# An antibody Fv against Francisella tularensis dihydrofolate reductase

The binder covered a patch of Francisella tularensis dihydrofolate reductase formed mainly by two short helical stretches and a neighbouring loop, where exposed hydrophobic side chains lie among lysines and arginines. All structures were computed, and the effect of each change on binding was likewise calculated rather than measured.

Target sequence: DLKNLKKITENKYIVICRKTFESIGRPLPNRKNIILTRNKEYKQDKCLIINSNQDILNYAESKPHYEIFIIARAQIYKEYLKYADRVYIT

Starting Fv: VH: QVQLRESGPGLVKPSQTLSLTCTVSGDSILDGDFFWNWIRQRPGRGLEWIGYITVDSSTEYNPSLRSRIAISLETAKNQLSLRLSSVSAADTAIYYCARQDIEFDEELVTFYFDFWGQGTLVTVSS VL: DIQMTQSPSSLSASVGDRVTITCRASHNIYGKPNWYQQKPGKAPKLLIYANSNLQSGVPSRFSGSGSRTDFTLTISSLQPEDFAAYYCQQIVNYRDTFGQGTRLEIK

Co-folded model of the target and the binder:
């Protein structure tokens, strides 16, 4: 349910691919905003930058008690099915 | 229901600092994940976004005004404020504060202004 | 230089007319705009958010459509209370950006 997404992502980690972030245009408050981009020189104030899907998975393994929400296209969704009870894809 | 009300001097002299306060009632600015905005409307012109502040103190400002803007929260009074320095006649406008909420729509996020204050006219004149 | 351009800037119409107002972003954006109504001496009021969702209490004669850079607000049968200014708004290049407005007047 997309209307619940705002509430359930509150105070969580959210991962946003770069093109989606540029469409959104700002970090969401009360959330840890992570931008996924292959551009290793990409900078965005108040966001963490992660450069690969594997780095997100490694990060998720290092934070086993955290919920991570991915706001991304369906293609990315399939790469995260292993973590489905902790990773949400819109 | 949430209500917003702007207050401040109606007349400001050129080169001084314009200072406005927005008082929020009916809800706490510490609750939720809203963006708290200032928007103005110069005579005969459309709406111009000034900037926002969030509860975690993140701000963004309109680049054309950035060097002259400071937006802050006064959480004890449930208020946000705007300071605009070095004003000129071009800063004469009706100033609004507005709450901005978030809507998730598939793979997009939309930000919209759901509650506005009634506005306060600030005239910059000698 | 990022702009939201509304067309037309001013429009005269009669009660009962179908009215169309367009909003164009200056370059390709992937978001969905909001639409606001402003009557003289009043604050803006939200009509439509995320392109096509009517705000509570807004009559169904208002609708929004479009995609990418071109978006449209339609009033299917104009009523006397609809004579006002209309603004589209979206985040463009990291800032809240309003169209310049469309003033809808009685013919």
């Amino acid at each position: 349910d997309l209307k619940n997404l705002k509430k359930i992502t509150e105070n969580k980690y959210i991962v946003i691919c770069r093109k989606t972030f540029e469409s959104i245009g700002r970090p969401l408050p009360n959330r840890k905003n992570i931008i996924l981009t292959r551009n290793k020189e990409y900078k965005q104030d108040k966001c963490l930058i992660i450069n690969s899907n594997q780095d997100i998975l490694n990060y998720a393994e290092s934070k086993p008690h955290y919920e991570i929400f991915i706001i991304a296209r369906a293609q990315i969704y399939k790469e995260y099915l292993k973590y489905a009870d902790r990773v949400y894809i819109t | 229901q949430v209500q917003l009300r702007e207050s401040g001097p109606g007349l400001v002299k050129p080169s001084q600092t314009l200072s406005l306060t927005c008082t929020v009632s009916g809800d706490s600015i510490l609750d939720g994940d809203f963006f708290w905005n200032w928007i103005r409307q110069r005579p005969g012109r459309g709406l111009e976004w000034i900037g926002y502040i969030t509860v975690d103190s993140s701000t963004e400002y309109n680049p054309s005004l950035r060097s002259r803007i400071a937006i802050s929260l006064e959480t004890a009074k449930n208020q946000l404020s705007l300071r605009l320095s070095s004003v000129s006649a071009a800063d004469t406008a009706i100033y609004y504060c507005a709450r901005q909420d978030i809507e998730f729509d598939e793979e997009l996020v939309t930000f919209y202004f759901d509650f506005w204050g009634q506005g306060t006219l600030v005239t910059v004149s000698s | 230089d990022i702009q939201m351009t509304q067309s037309p800037s001013s429009l005269s119409a009669s009660v009962g007319d179908r009215v169309t107002i367009t909003c164009r972003a200056s370059h390709n954006i992937y978001g969905k705009p909001n639409w606001y109504q402003q009557k003289p001496g009043k604050a803006p009021k939200l009509l439509i958010y995320a392109n096509s969702n009517l705000q509570s209490g807004v009559p169904s004669r208002f609708s929004g459509s479009g995609s990418r850079t071109d978006f449209t607000l339609t009033i299917s049968s104009l009523q006397p209370e609809d004579f006002a200014a209309y603004y589209c708004q979206q985040i463009v290049n990291y800032r809240d950006t309003f169209g310049q407005g469309t003033r809808l007047e009685i013919k």

Numbering is sequential along each chain and follows no antibody scheme. Binder residues carry VH or VL, and residues without a prefix belong to the target.

In the starting model, CDR-H3 lay across L2, L5, K6, I24 and L28, while CDR-H1 and CDR-H2 met the loop from R26 to R31. CDR-L3 covered F21, E22, G25 and R26. Each design was built on the best one so far, called the reference, and compared with it.

## 1. VH V109I

VH V109, in CDR-H3, rested against I24. Lengthening it to isoleucine was predicted to be neutral, and the starting Fv remained the reference.

The isoleucine kept I24 and also reached L28 and I71. Elsewhere, VH D56 gained P29 and VH F104 gained I71, while VH E106 lost L2 and VL Y94 lost F21. The site appeared to have room for another carbon, with gains and losses perhaps cancelling.

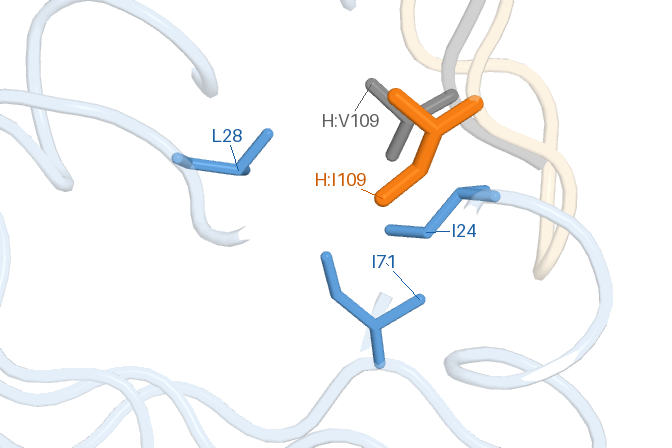
VH V109I beside I24, L28 and I71, with the old side chain in gray, the new one in orange and target residues in blue. Each close-up shows one of several predicted models, with close polar atoms joined by dashes; the description keeps to bonds found in a majority of the models.

## 2. VH Y52I + VH F104W

VH Y52 in CDR-H2 lay against R26, and VH F104 in CDR-H3 touched L5, K6 and L28. With both swapped, predicted affinity was lower, and the pair was dropped.

The complex could not be modelled reliably, so there were no new contacts to interpret. Isoleucine may have been a poor substitute for a ring beside the arginine, or tryptophan too bulky for its site. The two effects could not be separated.

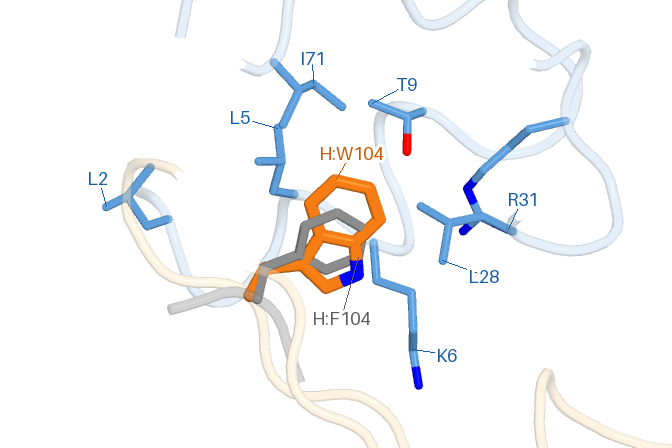
VH F104W with nearby target residues, including L5, K6, L28 and I71.

## 3. VH F34D + VL Y94K

VH F34 in CDR-H1 had no persistent contact with the target, whereas VL Y94 in CDR-L3 covered F21, E22 and G25. This design was expected to be a weaker binder and was set aside.

Its placement on the target was uncertain. Lysine removed a broad aromatic surface and brought positive charge to an already basic patch, but aspartate could equally have disturbed the support of CDR-H1.

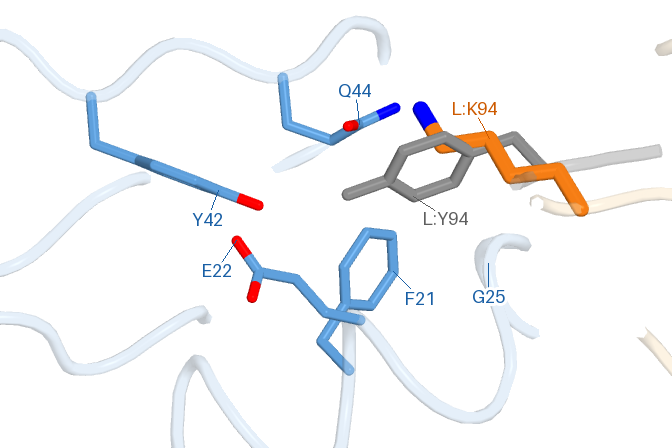
VL Y94K near F21, E22, G25, Y42 and Q44.

## 4. VH I102F + VL I29T

VH I102 in CDR-H3 only grazed K6, L28 and P29, and VL I29 in CDR-L1 made no lasting contact. Together the swaps were predicted to boost binding greatly, and this design became the reference.

The phenylalanine settled against K6, L28 and P29, with a backbone hydrogen bond to K6. The threonine merely brushed S23. A ring plausibly filled space between the leucine, the proline and the lysine's aliphatic stem that isoleucine had left open. The contacts pointed toward VH F102, although neither swap was tested alone.

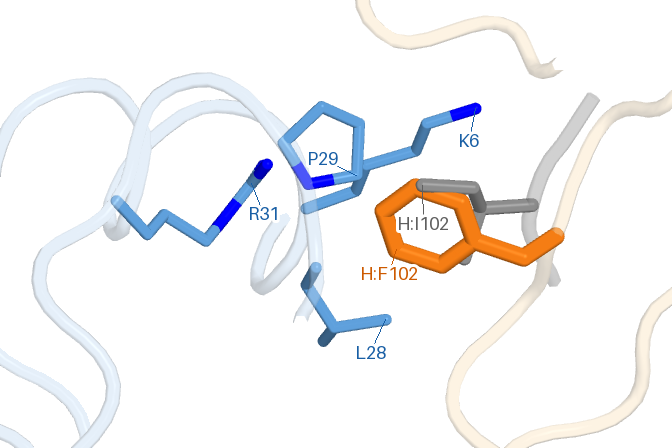
VH I102F among K6, L28, P29 and R31.

## 5. VL D96S

VL D96 in CDR-L3 formed a salt bridge with R26. Serine here was predicted to be strongly deleterious, so the aspartate stayed.

No dependable binding geometry emerged. R26 was surrounded by residues from both binder chains, and an enclosed arginine generally needs a countercharge to offset its loss of water. A short, neutral serine could not supply one, which probably accounted for the size of the loss.

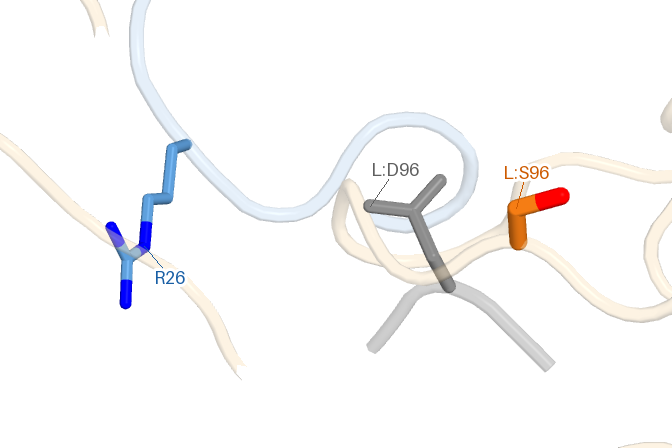
VL D96S next to R26.

## 6. VH V109R

This swap put arginine in place of the CDR-H3 valine that touched I24. Predicted affinity was much lower, and design 4 remained the reference.

The arginine made only glancing contact with I24. VH E107 also lost the packing and salt bridge it had with R73 in the reference. Since isoleucine had been tolerated, the likely problem was a long, charged side chain in a hydrophobic site.

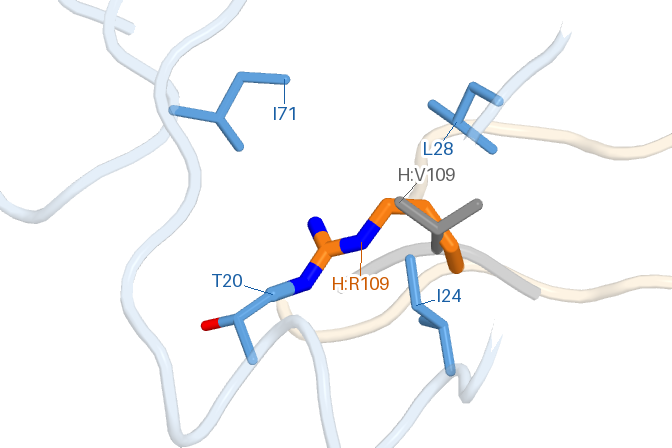
VH V109R near T20, I24, L28 and I71.

## 7. VH S57I

VH S57 sat in CDR-H2 without consistently touching the target. Predicted affinity was essentially unchanged with isoleucine, and the swap was not kept.

The new side chain found no partner either. Added hydrophobic surface presumably offered little where there was nothing to bury it against.

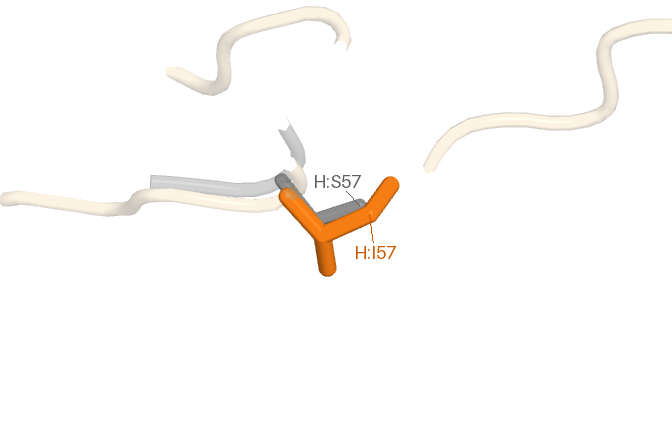
VH S57I, with no target residue close enough to be drawn.

## 8. VH F104V

In the reference, VH F104 contacted L5, K6, L28 and I71. The valine variant was expected to be a far weaker binder and was discarded.

Valine retained L5 and I71 but no longer met K6 or L28. In addition, VH F102 lost its backbone hydrogen bond to K6, and VH T54 lost P29. Valine was probably too short to span the site, and its branching next to the backbone may also have altered how CDR-H3 sat.

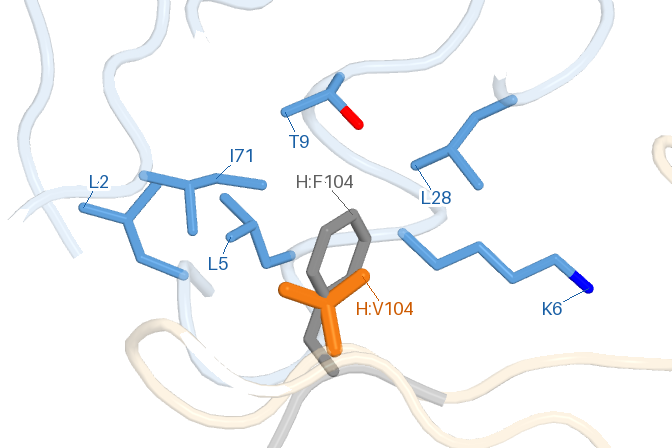
VH F104V with L2, L5, K6, T9, L28 and I71.

## 9. VH F35P + VH S57P

VH F35 in CDR-H1 lay against R26 and P29, while VH S57 was clear of the target. The two prolines were predicted to diminish binding, and neither was carried forward.

VH P35 kept P29 but lost R26, and VH P57 still made no contact. The surroundings shifted too: VH D33 and VH F111 gained P29, VH V109 gained L28, VH T54 lost P29, and VL Y94 lost G25. Removing a ring beside R26 was a plausible cause, though either proline could have strained its loop.

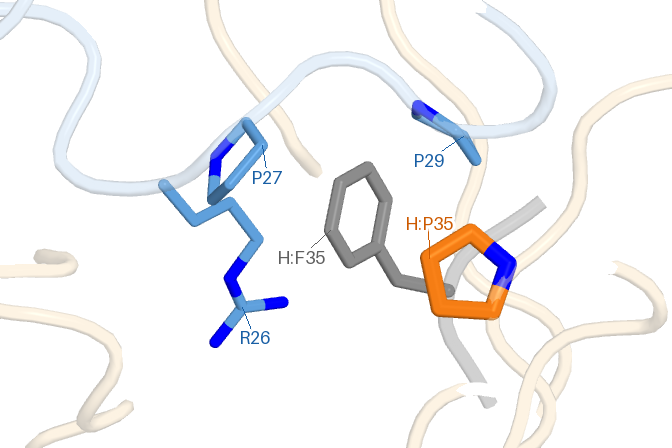
VH F35P beside R26, P27 and P29.

## 10. VH D101F + VL I91F

VH D101 in CDR-H3 made a salt bridge with K6, and VL I91 in CDR-L3 leaned on R26. Replacing both with phenylalanine gave a much lower predicted affinity, leaving the reference unchanged.

The modelled complex was too uncertain to yield contacts. One swap removed the acid paired with K6, and the other added bulk to the crowded surroundings of R26. Either could have been responsible.

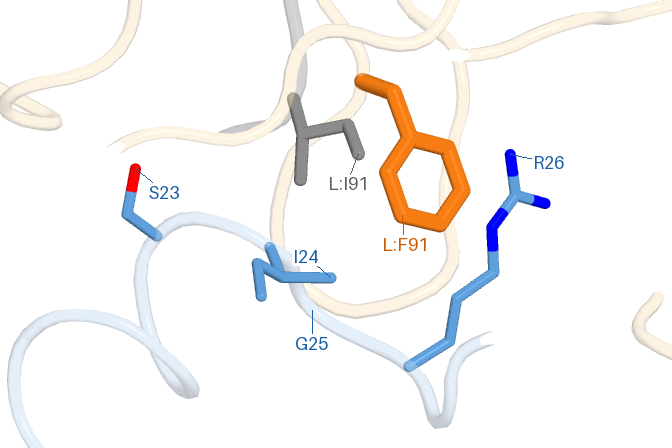
VL I91F near S23, I24, G25 and R26.

## 11. VH F104R + VH E107Q

Within CDR-H3, VH F104 touched L5, K6, L28 and I71, and VH E107 lay against R73 and formed a salt bridge with it. The combination was predicted to be highly deleterious and was not adopted.

The arginine left the hydrophobic site for T90, where it packed and made hydrogen bonds, including to the backbone. The glutamine only skimmed T20 and R73, and VH F102 lost its hydrogen bond to K6. The new polar contacts apparently could not repay a vacated site and a lost charge pair, though each swap's share was unknown.

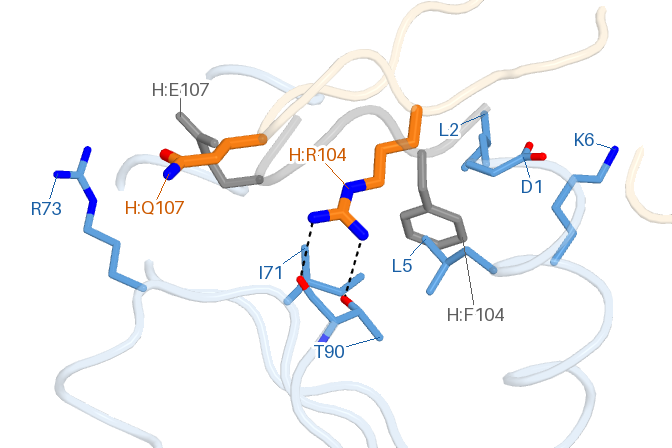
VH F104R + VH E107Q with target residues including L5, K6, I71, R73 and T90.

## 12. VH D105T + VH F111I

VH D105 had no regular partner on the target, while VH F111, further along CDR-H3, covered I24, R26 and L28. The pair was predicted to be beneficial, and this design replaced design 4 as the reference.

The threonine lightly touched L2, and the isoleucine kept I24 and R26 but not L28. VH F102 gained R31, VH S58 made a hydrogen bond to K46, and VH E107 traded packing against R73 for a backbone hydrogen bond to it. VH F104 lost L28 and VL Y94 lost G25. These mixed changes did not clearly explain the gain. The loop may have seated better, but neither swap could be credited alone.

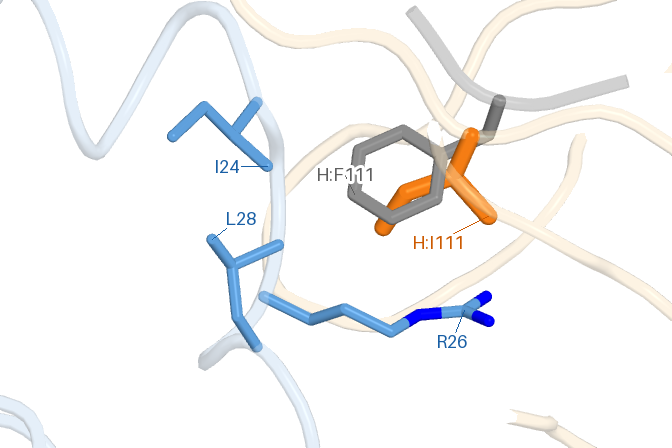
VH F111I beside I24, R26 and L28.

## 13. VH F102K + VH F104L

VH F102 now touched K6, L28, P29 and R31 and kept its backbone hydrogen bond to K6, while VH F104 touched L5, K6 and I71. Swapping both rings was predicted to diminish binding sharply, so design 12 stayed the reference.

The lysine contacted L2 and L28 and placed its positive charge close to R31. The leucine reached only L2. Other losses included the VH D101 salt bridge with K6 and the VH V109 contact with L28. Repulsion from R31 may have displaced the loop, but this design alone could not distinguish the two swaps.

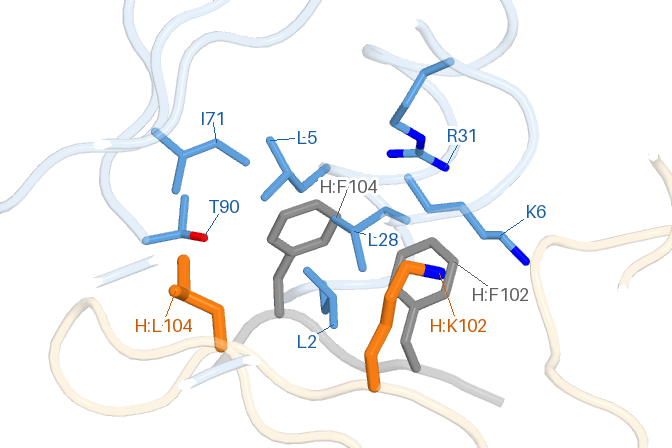
VH F102K + VH F104L with target residues including L2, L5, K6, L28 and R31.

## 14. VH F102Q

Here glutamine alone replaced the ring that lay among K6, L28, P29 and R31. The result was expected to be a much weaker binder, and the phenylalanine was retained.

Glutamine touched L28 and hydrogen-bonded to R31, but gave up P29 and both the packing and the backbone bond with K6. VH F104 lost I71, while VL Y94 picked up D45. Because even an uncharged polar residue fared badly, the position seemed to depend on broad nonpolar contact, beyond simply avoiding repulsion.

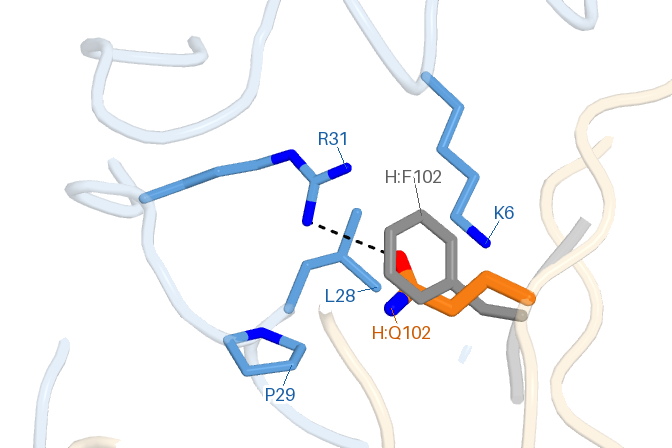
VH F102Q among K6, L28, P29 and R31.

## 15. VH F104L

Leucine replaced the phenylalanine touching L5, K6 and I71, this time with VH F102 in place. Predicted affinity was higher, and the design became the reference.

The leucine nestled against L5, T9, L28 and I71, and its backbone hydrogen-bonded to that of L5. VH V109 gained T20, VH I111 exchanged I24 for L28, and VH E107 gained L2 while losing its hydrogen bond to R73. Leucine probably offered more reach than valine and an easier fit than a rigid ring. The result also suggested that the loss in design 13 came from VH F102K or its combination with leucine.

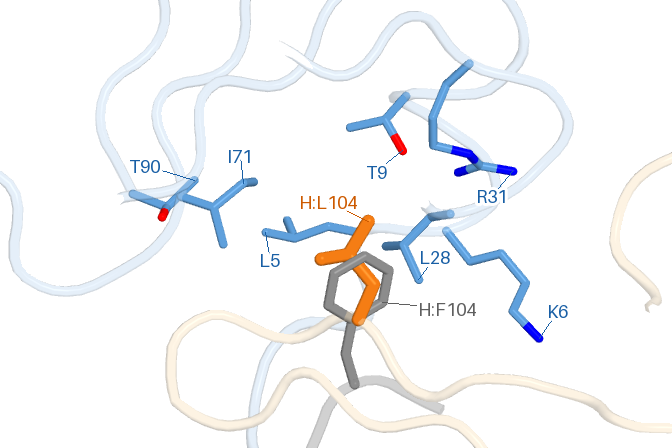
VH F104L with target residues including L5, T9, L28 and I71.

## What the predictions favor on this target

Design 15 was the best overall, with a confidently modelled interface and a predicted affinity far above that of the starting Fv. It carried VH I102F + VH F104L + VH D105T + VH F111I + VL I29T.

Final Fv: VH: QVQLRESGPGLVKPSQTLSLTCTVSGDSILDGDFFWNWIRQRPGRGLEWIGYITVDSSTEYNPSLRSRIAISLETAKNQLSLRLSSVSAADTAIYYCARQDFELTEELVTIYFDFWGQGTLVTVSS VL: DIQMTQSPSSLSASVGDRVTITCRASHNTYGKPNWYQQKPGKAPKLLIYANSNLQSGVPSRFSGSGSRTDFTLTISSLQPEDFAAYYCQQIVNYRDTFGQGTRLEIK

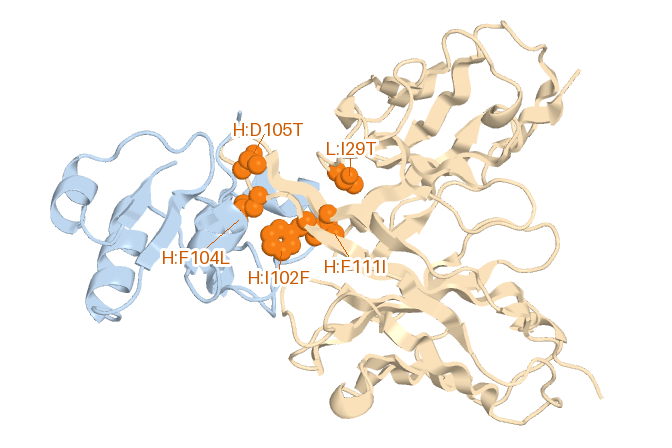
The final complex, with the target in pale blue, the binder in pale orange and side chains that differ from the start as orange spheres.

The predictions favored well-fitted nonpolar side chains in CDR-H3: phenylalanine at VH 102 against K6, L28, P29 and R31, leucine at VH 104 against L5, T9, L28 and I71, and valine or isoleucine at VH 109 beside I24. Threonine at VH 105 and isoleucine at VH 111 were favored as a pair.

They also favored acids opposite the target's basic residues. The clearest case was VL D96 with R26, an arginine further enclosed by VH F35, VH Y52, VH Q100, VH I111, VL I91 and VL Y94. VH D101 paired with K6 and VH D33 with R31, though neither was tested alone. The aromatics at VH 35, VH 52 and VL 94 looked worth keeping, on the weaker evidence of double swaps.

The changes to avoid, by these predictions, were removing the acid at VL 96, putting a polar residue at VH 102, shrinking VH 104 to valine, and bringing positive charge into the hydrophobic sites at VH 102, VH 104 or VH 109.